Side chain and backbone contacts between a minibinder and a glutaredoxin

This site on a glutaredoxin from Oceanospirillales posed a mixed chemical problem. Exposed proline, phenylalanine and leucine side chains lay beside loops bearing charged residues and open backbone groups, so a binder had to cover a nonpolar surface while accommodating its polar surroundings.

Target sequence: MKEAVCKKPVMTTTNCPLPLITPKENDMKYSLYYHNMCPFCLRVLSALPSVKVNVEKRDVMRNPEFRQQQQKATGRTTVPCLLIENEAGKEEWMYESADIIRFLKGL

Starting minibinder, 73 residues: SDEEKIAIVEYAVKLIALSEDERITKRAFRILRELVRTGNKRVAETIYGYFPFAASSDPDFIELMREVREVLQ

Predicted structure:
Amino acid sequence: MKEAVCKKPVMTTTNCPLPLITPKENDMKYSLYYHNMCPFCLRVLSALPSVKVNVEKRDVMRNPEFRQQQQKATGRTTVPCLLIENEAGKEEWMYESADIIRFLKGL
Amino acid sequence: SDEEKIAIVEYAVKLIALSEDERITKRAFRILRELVRTGNKRVAETIYGYFPFAASSDPDFIELMREVREVLQ
Repeated sequence: MKEAVCKKPVMTTTNCPLPLITPKENDMKYSLYYHNMCPFCLRVLSALPSVKVNVEKRDVMRNPEFRQQQQKATGRTTVPCLLIENEAGKEEWMYESADIIRFLKGL
Repeated sequence: SDEEKIAIVEYAVKLIALSEDERITKRAFRILRELVRTGNKRVAETIYGYFPFAASSDPDFIELMREVREVLQ
């Protein structure tokens, strides 16, 4: 009985060692929809080396699926656009290069 | 000449992409709009090529693209 009820997984601390450093706050995924000729996109790309999180780069001109994703999600296919996803799959779509840069640098 | 105007377009676009100073960016947009207002279709086509899917709430960009599209009609 005493080990049948473990609070995920809570048998005892030794039987159920959770990493105390669960990266819940840093489980966000960031994806930049961009076009390499666009100067507004270049502003965001130029800021990425100073940003502390990984940002996946999605070239909308090479991969039409990325523009389809924008259209389906927001009805808006303009660039630059930042997609922010949590681990539960909840999405936030952010436009405007200045807003994107401010957000990423504030992380 | 057209080549000189296009070189100025490329310079102004670089300023927009790379400058952190809003005053420089505003001046770059002003330069682009002055060039578009001459009615030169090569200039308008060149500017349009940098921005086919771009959007910005910057009023200078909005007006530039309105004028570019007007020349290209």

All structures were computed, and each change in binding reflects how a structure prediction model rated the interface, with nothing measured.

At the start, the binder's Val13, Ile16, Ala17 and Phe51 surrounded target Pro39, while its Phe29, Phe51, Ala54, Ser56 and Phe61 met target Phe40. The loop between binder helices 3 and 4 formed hydrogen bonds with target Val79 and Glu96. Each round altered the running best and was judged against it.

Round 1 made I31T in helix 2, where Ile31 had no lasting contact with the target. Predicted affinity was essentially unchanged, and the starting design stayed. Thr31 also lay clear of the target, which probably explains the indifference.

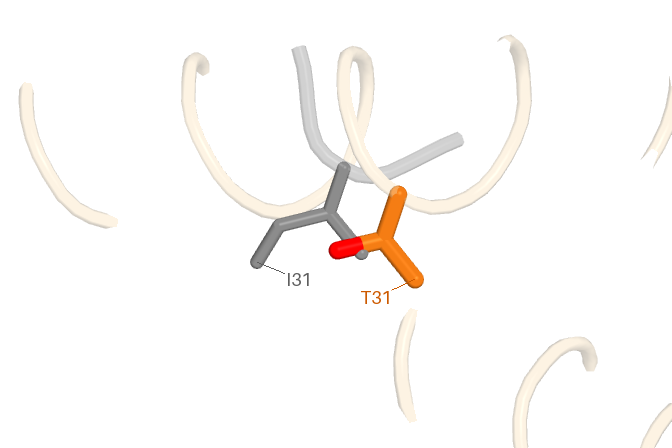
I31T, with the old side chain gray and the new one orange; target residues, blue in other close-ups, are too distant to appear. The close-ups each come from a single predicted structure, whose polar contacts are dashed; the description keeps to bonds found in a majority of the models.

Round 2 made L18Y in helix 1, at a leucine without a steady target partner. Predicted affinity increased, and the substitution was kept. Tyr18 rested against target Leu42, suggesting that the longer aromatic side chain covered nonpolar surface beyond leucine's reach.

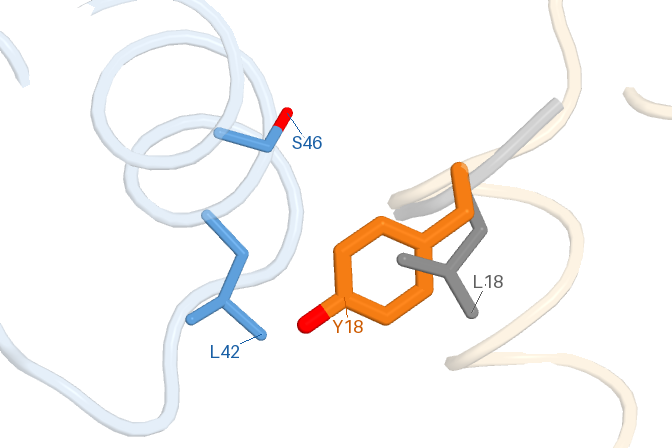
L18Y with target Leu42 and Ser46.

Round 3 introduced S56E in the loop, where Ser56 touched target Phe40. A large increase in predicted affinity made this the running best. Glu56 lay against target Phe40, Glu96 and Ser97 and hydrogen-bonded to the backbone and side chain of Ser97. These bonds apparently outweighed both the nearby negative charge of Glu96 and the loss of binder Ala55's backbone bond to target Val79.

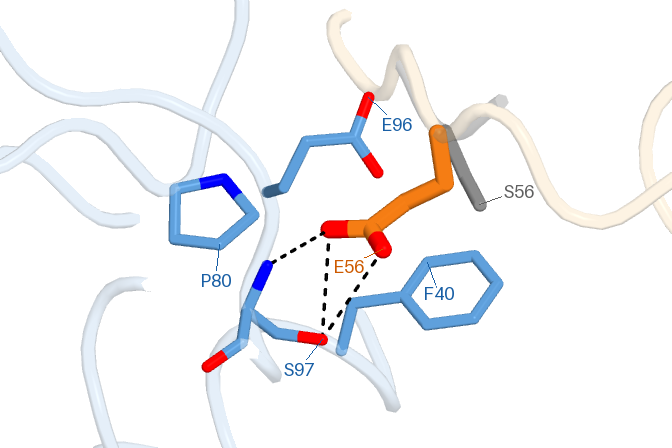
S56E with target Phe40, Pro80, Glu96 and Ser97.

Round 4 tested S57H at the next loop residue, whose backbone and side chain hydrogen-bonded to target Glu96. Predicted affinity decreased, so serine remained. His57 preserved those bonds and added packing against Glu96, leaving the decrease unexplained by the contacts.

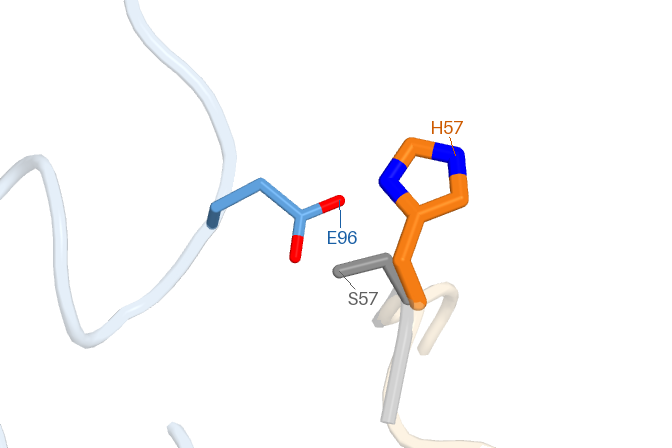
S57H with target Glu96.

In round 5, F61R replaced the helix 4 ring that met target Phe40. The variant was set aside after a decrease in predicted affinity. Arg61 still reached Phe40, but binder Phe29 no longer did. A flexible, charged side chain probably fitted this aromatic cluster less well.

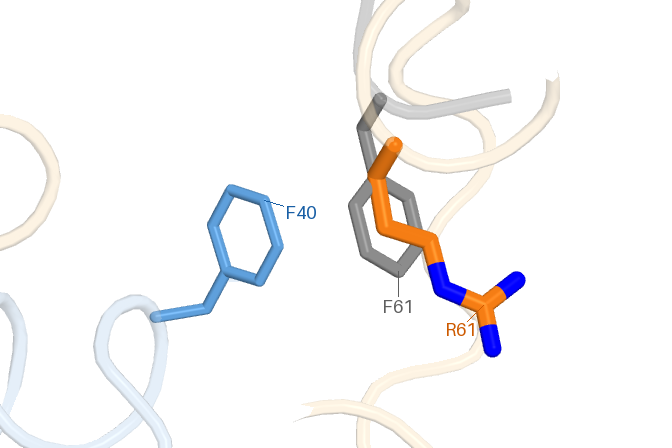
F61R with target Phe40.

Round 6 made F53Y in the loop. Phe53 touched target His35, Met61 and Arg67, and its backbone bonded to that of Val79. Predicted affinity held level, and phenylalanine stayed. Tyr53 retained all but the His35 contact, so the hydroxyl seemed to offer no net benefit.

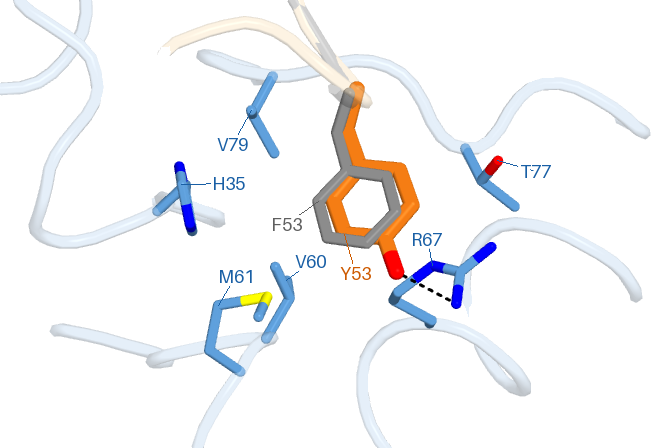
F53Y with target His35, Met61, Arg67 and Val79.

Round 7 returned to the binder ring beside target Phe40 with F61L. Predicted affinity decreased sharply, and the substitution was dropped. Leu61 touched Phe40 and the backbone of binder Ala55 gained a bond to target Arg76, but binder Phe29 lost contact with Phe40. Hydrophobicity alone appeared insufficient at position 61, although the contacts did not reveal why leucine fared worse than arginine.

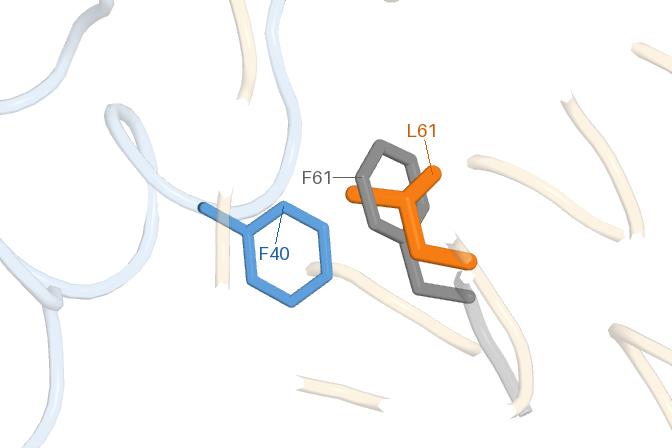
F61L with target Phe40.

Round 8, F53W, enlarged the loop ring lying against target His35, Met61 and Arg67. Predicted affinity decreased, leaving the running best as it was. Trp53 kept those partners and the Val79 backbone bond and also reached target Val60. Its bulk may have made the loop harder to seat despite the added contact.

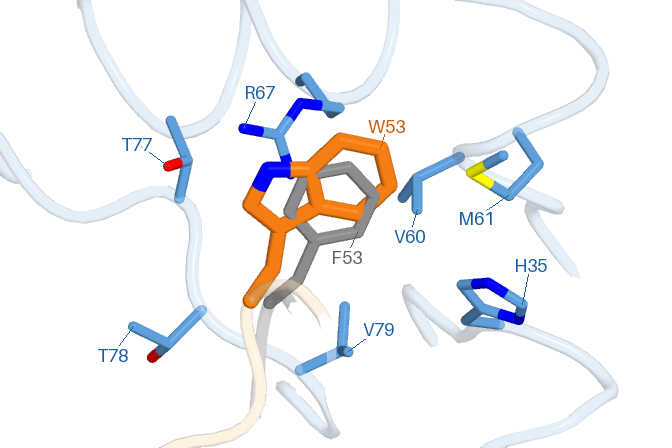
F53W with target His35, Val60, Met61 and Arg67.

Round 9 removed the same ring from beside target His35, Met61 and Arg67 through F53G. There was little change in predicted affinity, and Phe53 was retained. Gly53 kept only the Val79 bond, but the backbones of binder Tyr50, Pro52 and Ala55 gained hydrogen bonds to target Cys38, His35 and Val79, respectively. Closer backbone pairing plausibly offset the lost packing.

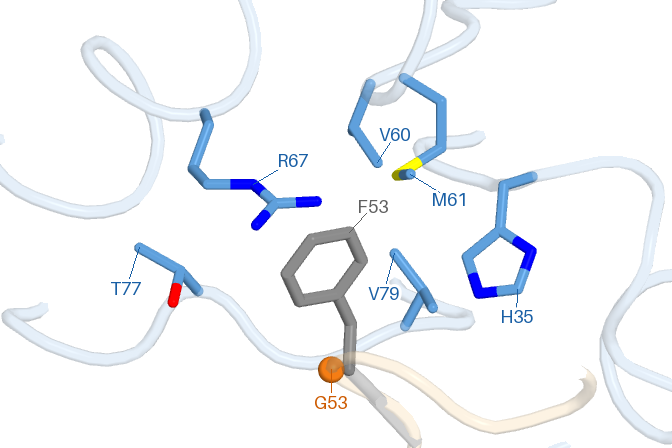
F53G with target His35, Met61, Arg67 and Val79.

Round 10 made E56L, replacing the glutamate that bonded to target Ser97 and touched Phe40 and Glu96. The decrease in predicted affinity was large, and Glu56 stayed. The variant could not be placed reliably, so its contacts were unknown. Together with round 3, this suggested a need for both reach and hydrogen bonding: serine is short, and leucine's side chain cannot accept a hydrogen bond.

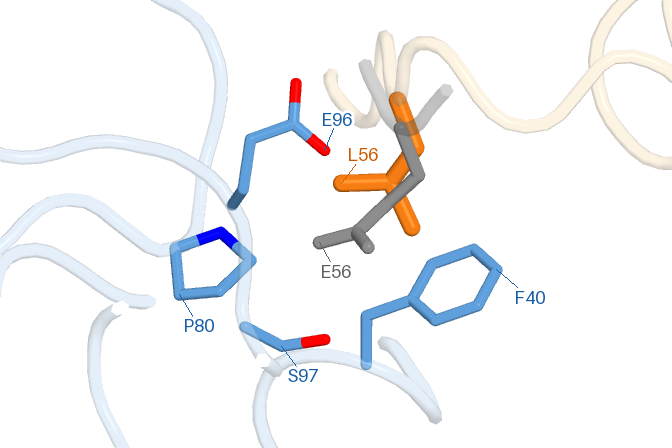
E56L with target Phe40, Pro80, Glu96 and Ser97.

Round 11 combined Y50H and P52F. Tyr50, in helix 3, leaned on target Met37, while the loop's Pro52 by then had no steady contact. Predicted affinity increased, and both substitutions were carried forward. His50 hydrogen-bonded to the Met37 backbone, whereas Phe52 found no consistent partner. The new bond or a loop freed from proline's constraint could have helped, but neither substitution was tested alone.

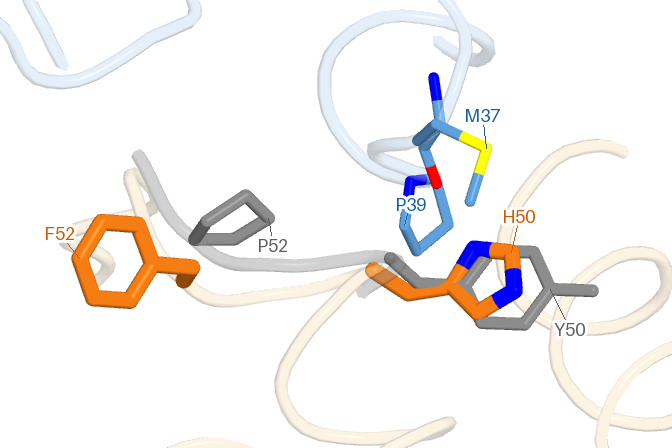
Y50H and P52F with target Met37 and Pro39.

Round 12 tried F61W at the helix 4 contact with target Phe40. The larger ring decreased predicted affinity and was not adopted. Trp61 still touched Phe40, so the contacts gave no clear cause. With arginine, leucine and tryptophan all disfavored, the position seemed to need phenylalanine's particular size and shape.

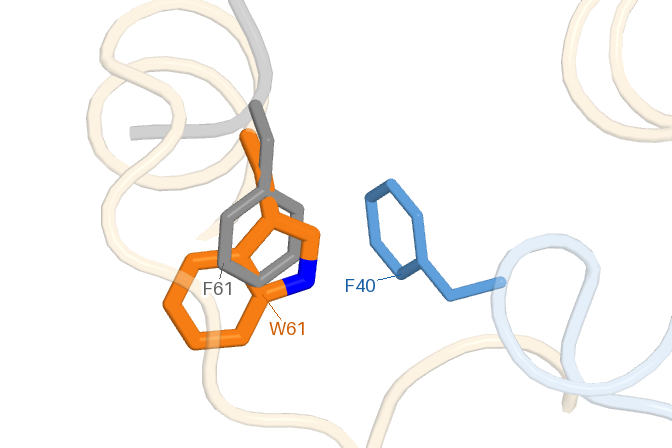
F61W with target Phe40.

Round 13 applied F53G to the design now carrying His50 and Phe52, in which Phe53 touched target Arg67 and bonded to the Val79 backbone. Predicted affinity increased, and glycine joined the running best. The Val79 bond persisted, the backbones of binder His50 and Phe52 bonded to target Cys38 and His35, respectively, and binder Ala54 left target Phe40. Phe52 also settled against target Met61. Unlike in round 9, a neighboring ring could now replace some of the lost packing, which may explain the different outcome.

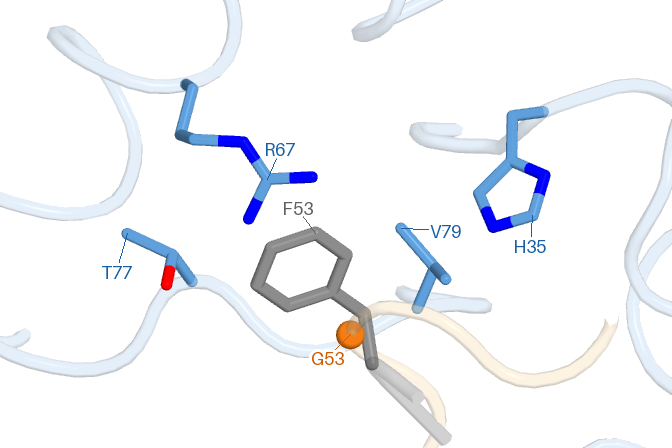
F53G with target His35, Arg67, Thr77 and Val79.

Round 14 paired G53W with S57K, at loop residues bonded to target Val79 and Glu96, respectively. Predicted affinity decreased, and neither was kept. Trp53 touched target His35, Val60, Met61, Arg67 and Val79, while Lys57 lay against Glu96 and bonded to it only through its own backbone. Binder Ala54 regained target Phe40 as Phe29 lost it, and the backbone bonds to target Cys38 and His35 disappeared. Crowding by tryptophan would agree with round 8, but lysine's share could not be separated.

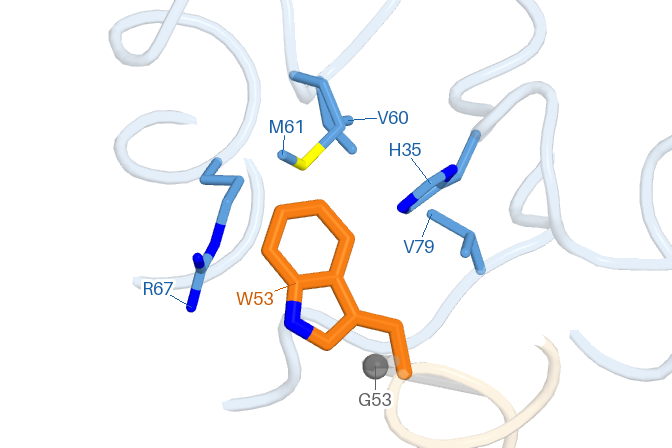
G53W with target His35, Val60, Met61, Arg67 and Val79.

Round 15 combined I16K in helix 1 with F51R in helix 3. Both original residues touched target Pro39; Phe51 also met Phe40, and the Ile16 backbone bonded to target Arg43. Predicted affinity decreased steeply, and the pair was discarded. No dependable binding geometry emerged. Placing positive charges over a nonpolar patch near Arg43 was probably costly, though either substitution could have dominated.

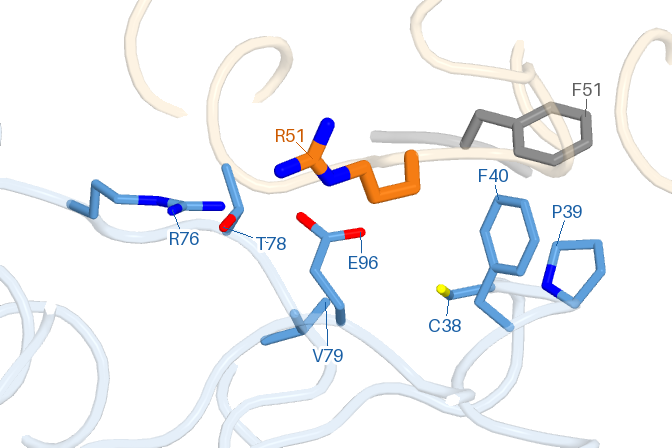
F51R with target Cys38, Pro39, Phe40 and Val79.

Round 16 made S57H in the current design, where serine still bonded to target Glu96. Predicted affinity stayed about the same, and serine was retained. His57 kept the bonds and packed against Glu96. Binder Ala54 gained contact with target Phe40 as Phe29 lost it, and binder Ala55 parted from target Thr78 and Val79. These shifts did not explain why histidine was better tolerated than in round 4.

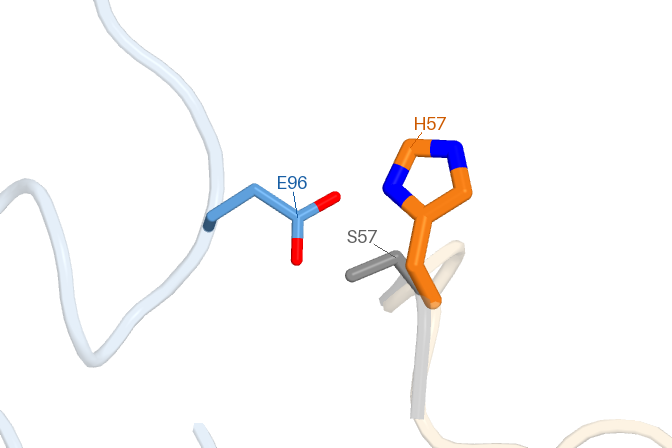
S57H with target Glu96.

Round 17 tested A55S at a loop alanine that touched target Thr78 and bonded to the Val79 backbone. With no appreciable change in predicted affinity, alanine remained. Ser55 made the same contacts, its hydroxyl apparently adding nothing.

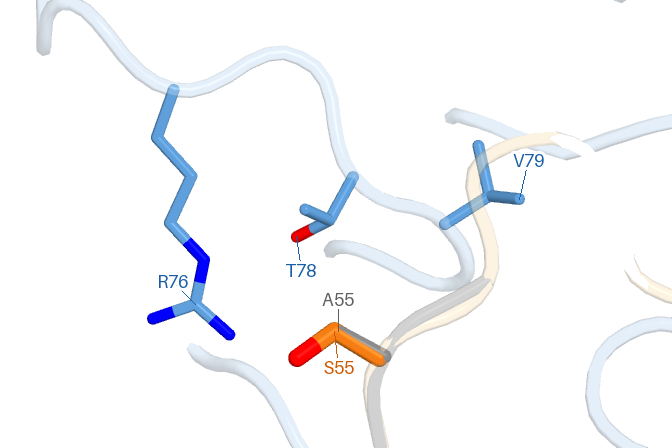
A55S with target Arg76, Thr78 and Val79.

The best design overall came from round 13 and carried L18Y, Y50H, P52F, F53G and S56E. Its interface was confidently modelled, and its predicted affinity was far above that of the start.

Final sequence: SDEEKIAIVEYAVKLIAYSEDERITKRAFRILRELVRTGNKRVAETIYGHFFGAAESDPDFIELMREVREVLQ

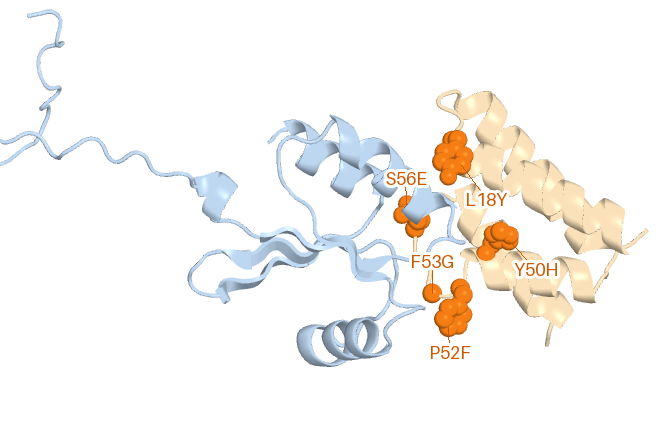
The final complex, with the target pale blue, the binder pale orange and side chains that differ from the start as orange spheres.

The predictions favored nonpolar cover over target Pro39, Phe40 and Leu42, supplied by binder Val13, Ile16, Ala17, Tyr18, Phe29, Phe51 and Phe61. Beside this patch they strongly favored glutamate at binder position 56, bonding to target Ser97, while serine sufficed at 57 against target Glu96 and either alanine or serine suited 55. They also favored backbone bonds to target His35, Cys38 and Val79, with glycine at binder position 53 an advantage once His50 and Phe52 were present. The changes they disfavored were tryptophan at 53, leucine at 56, paired positive charges at 16 and 51, and every tested replacement of Phe61, while histidine at 57 was neutral at best.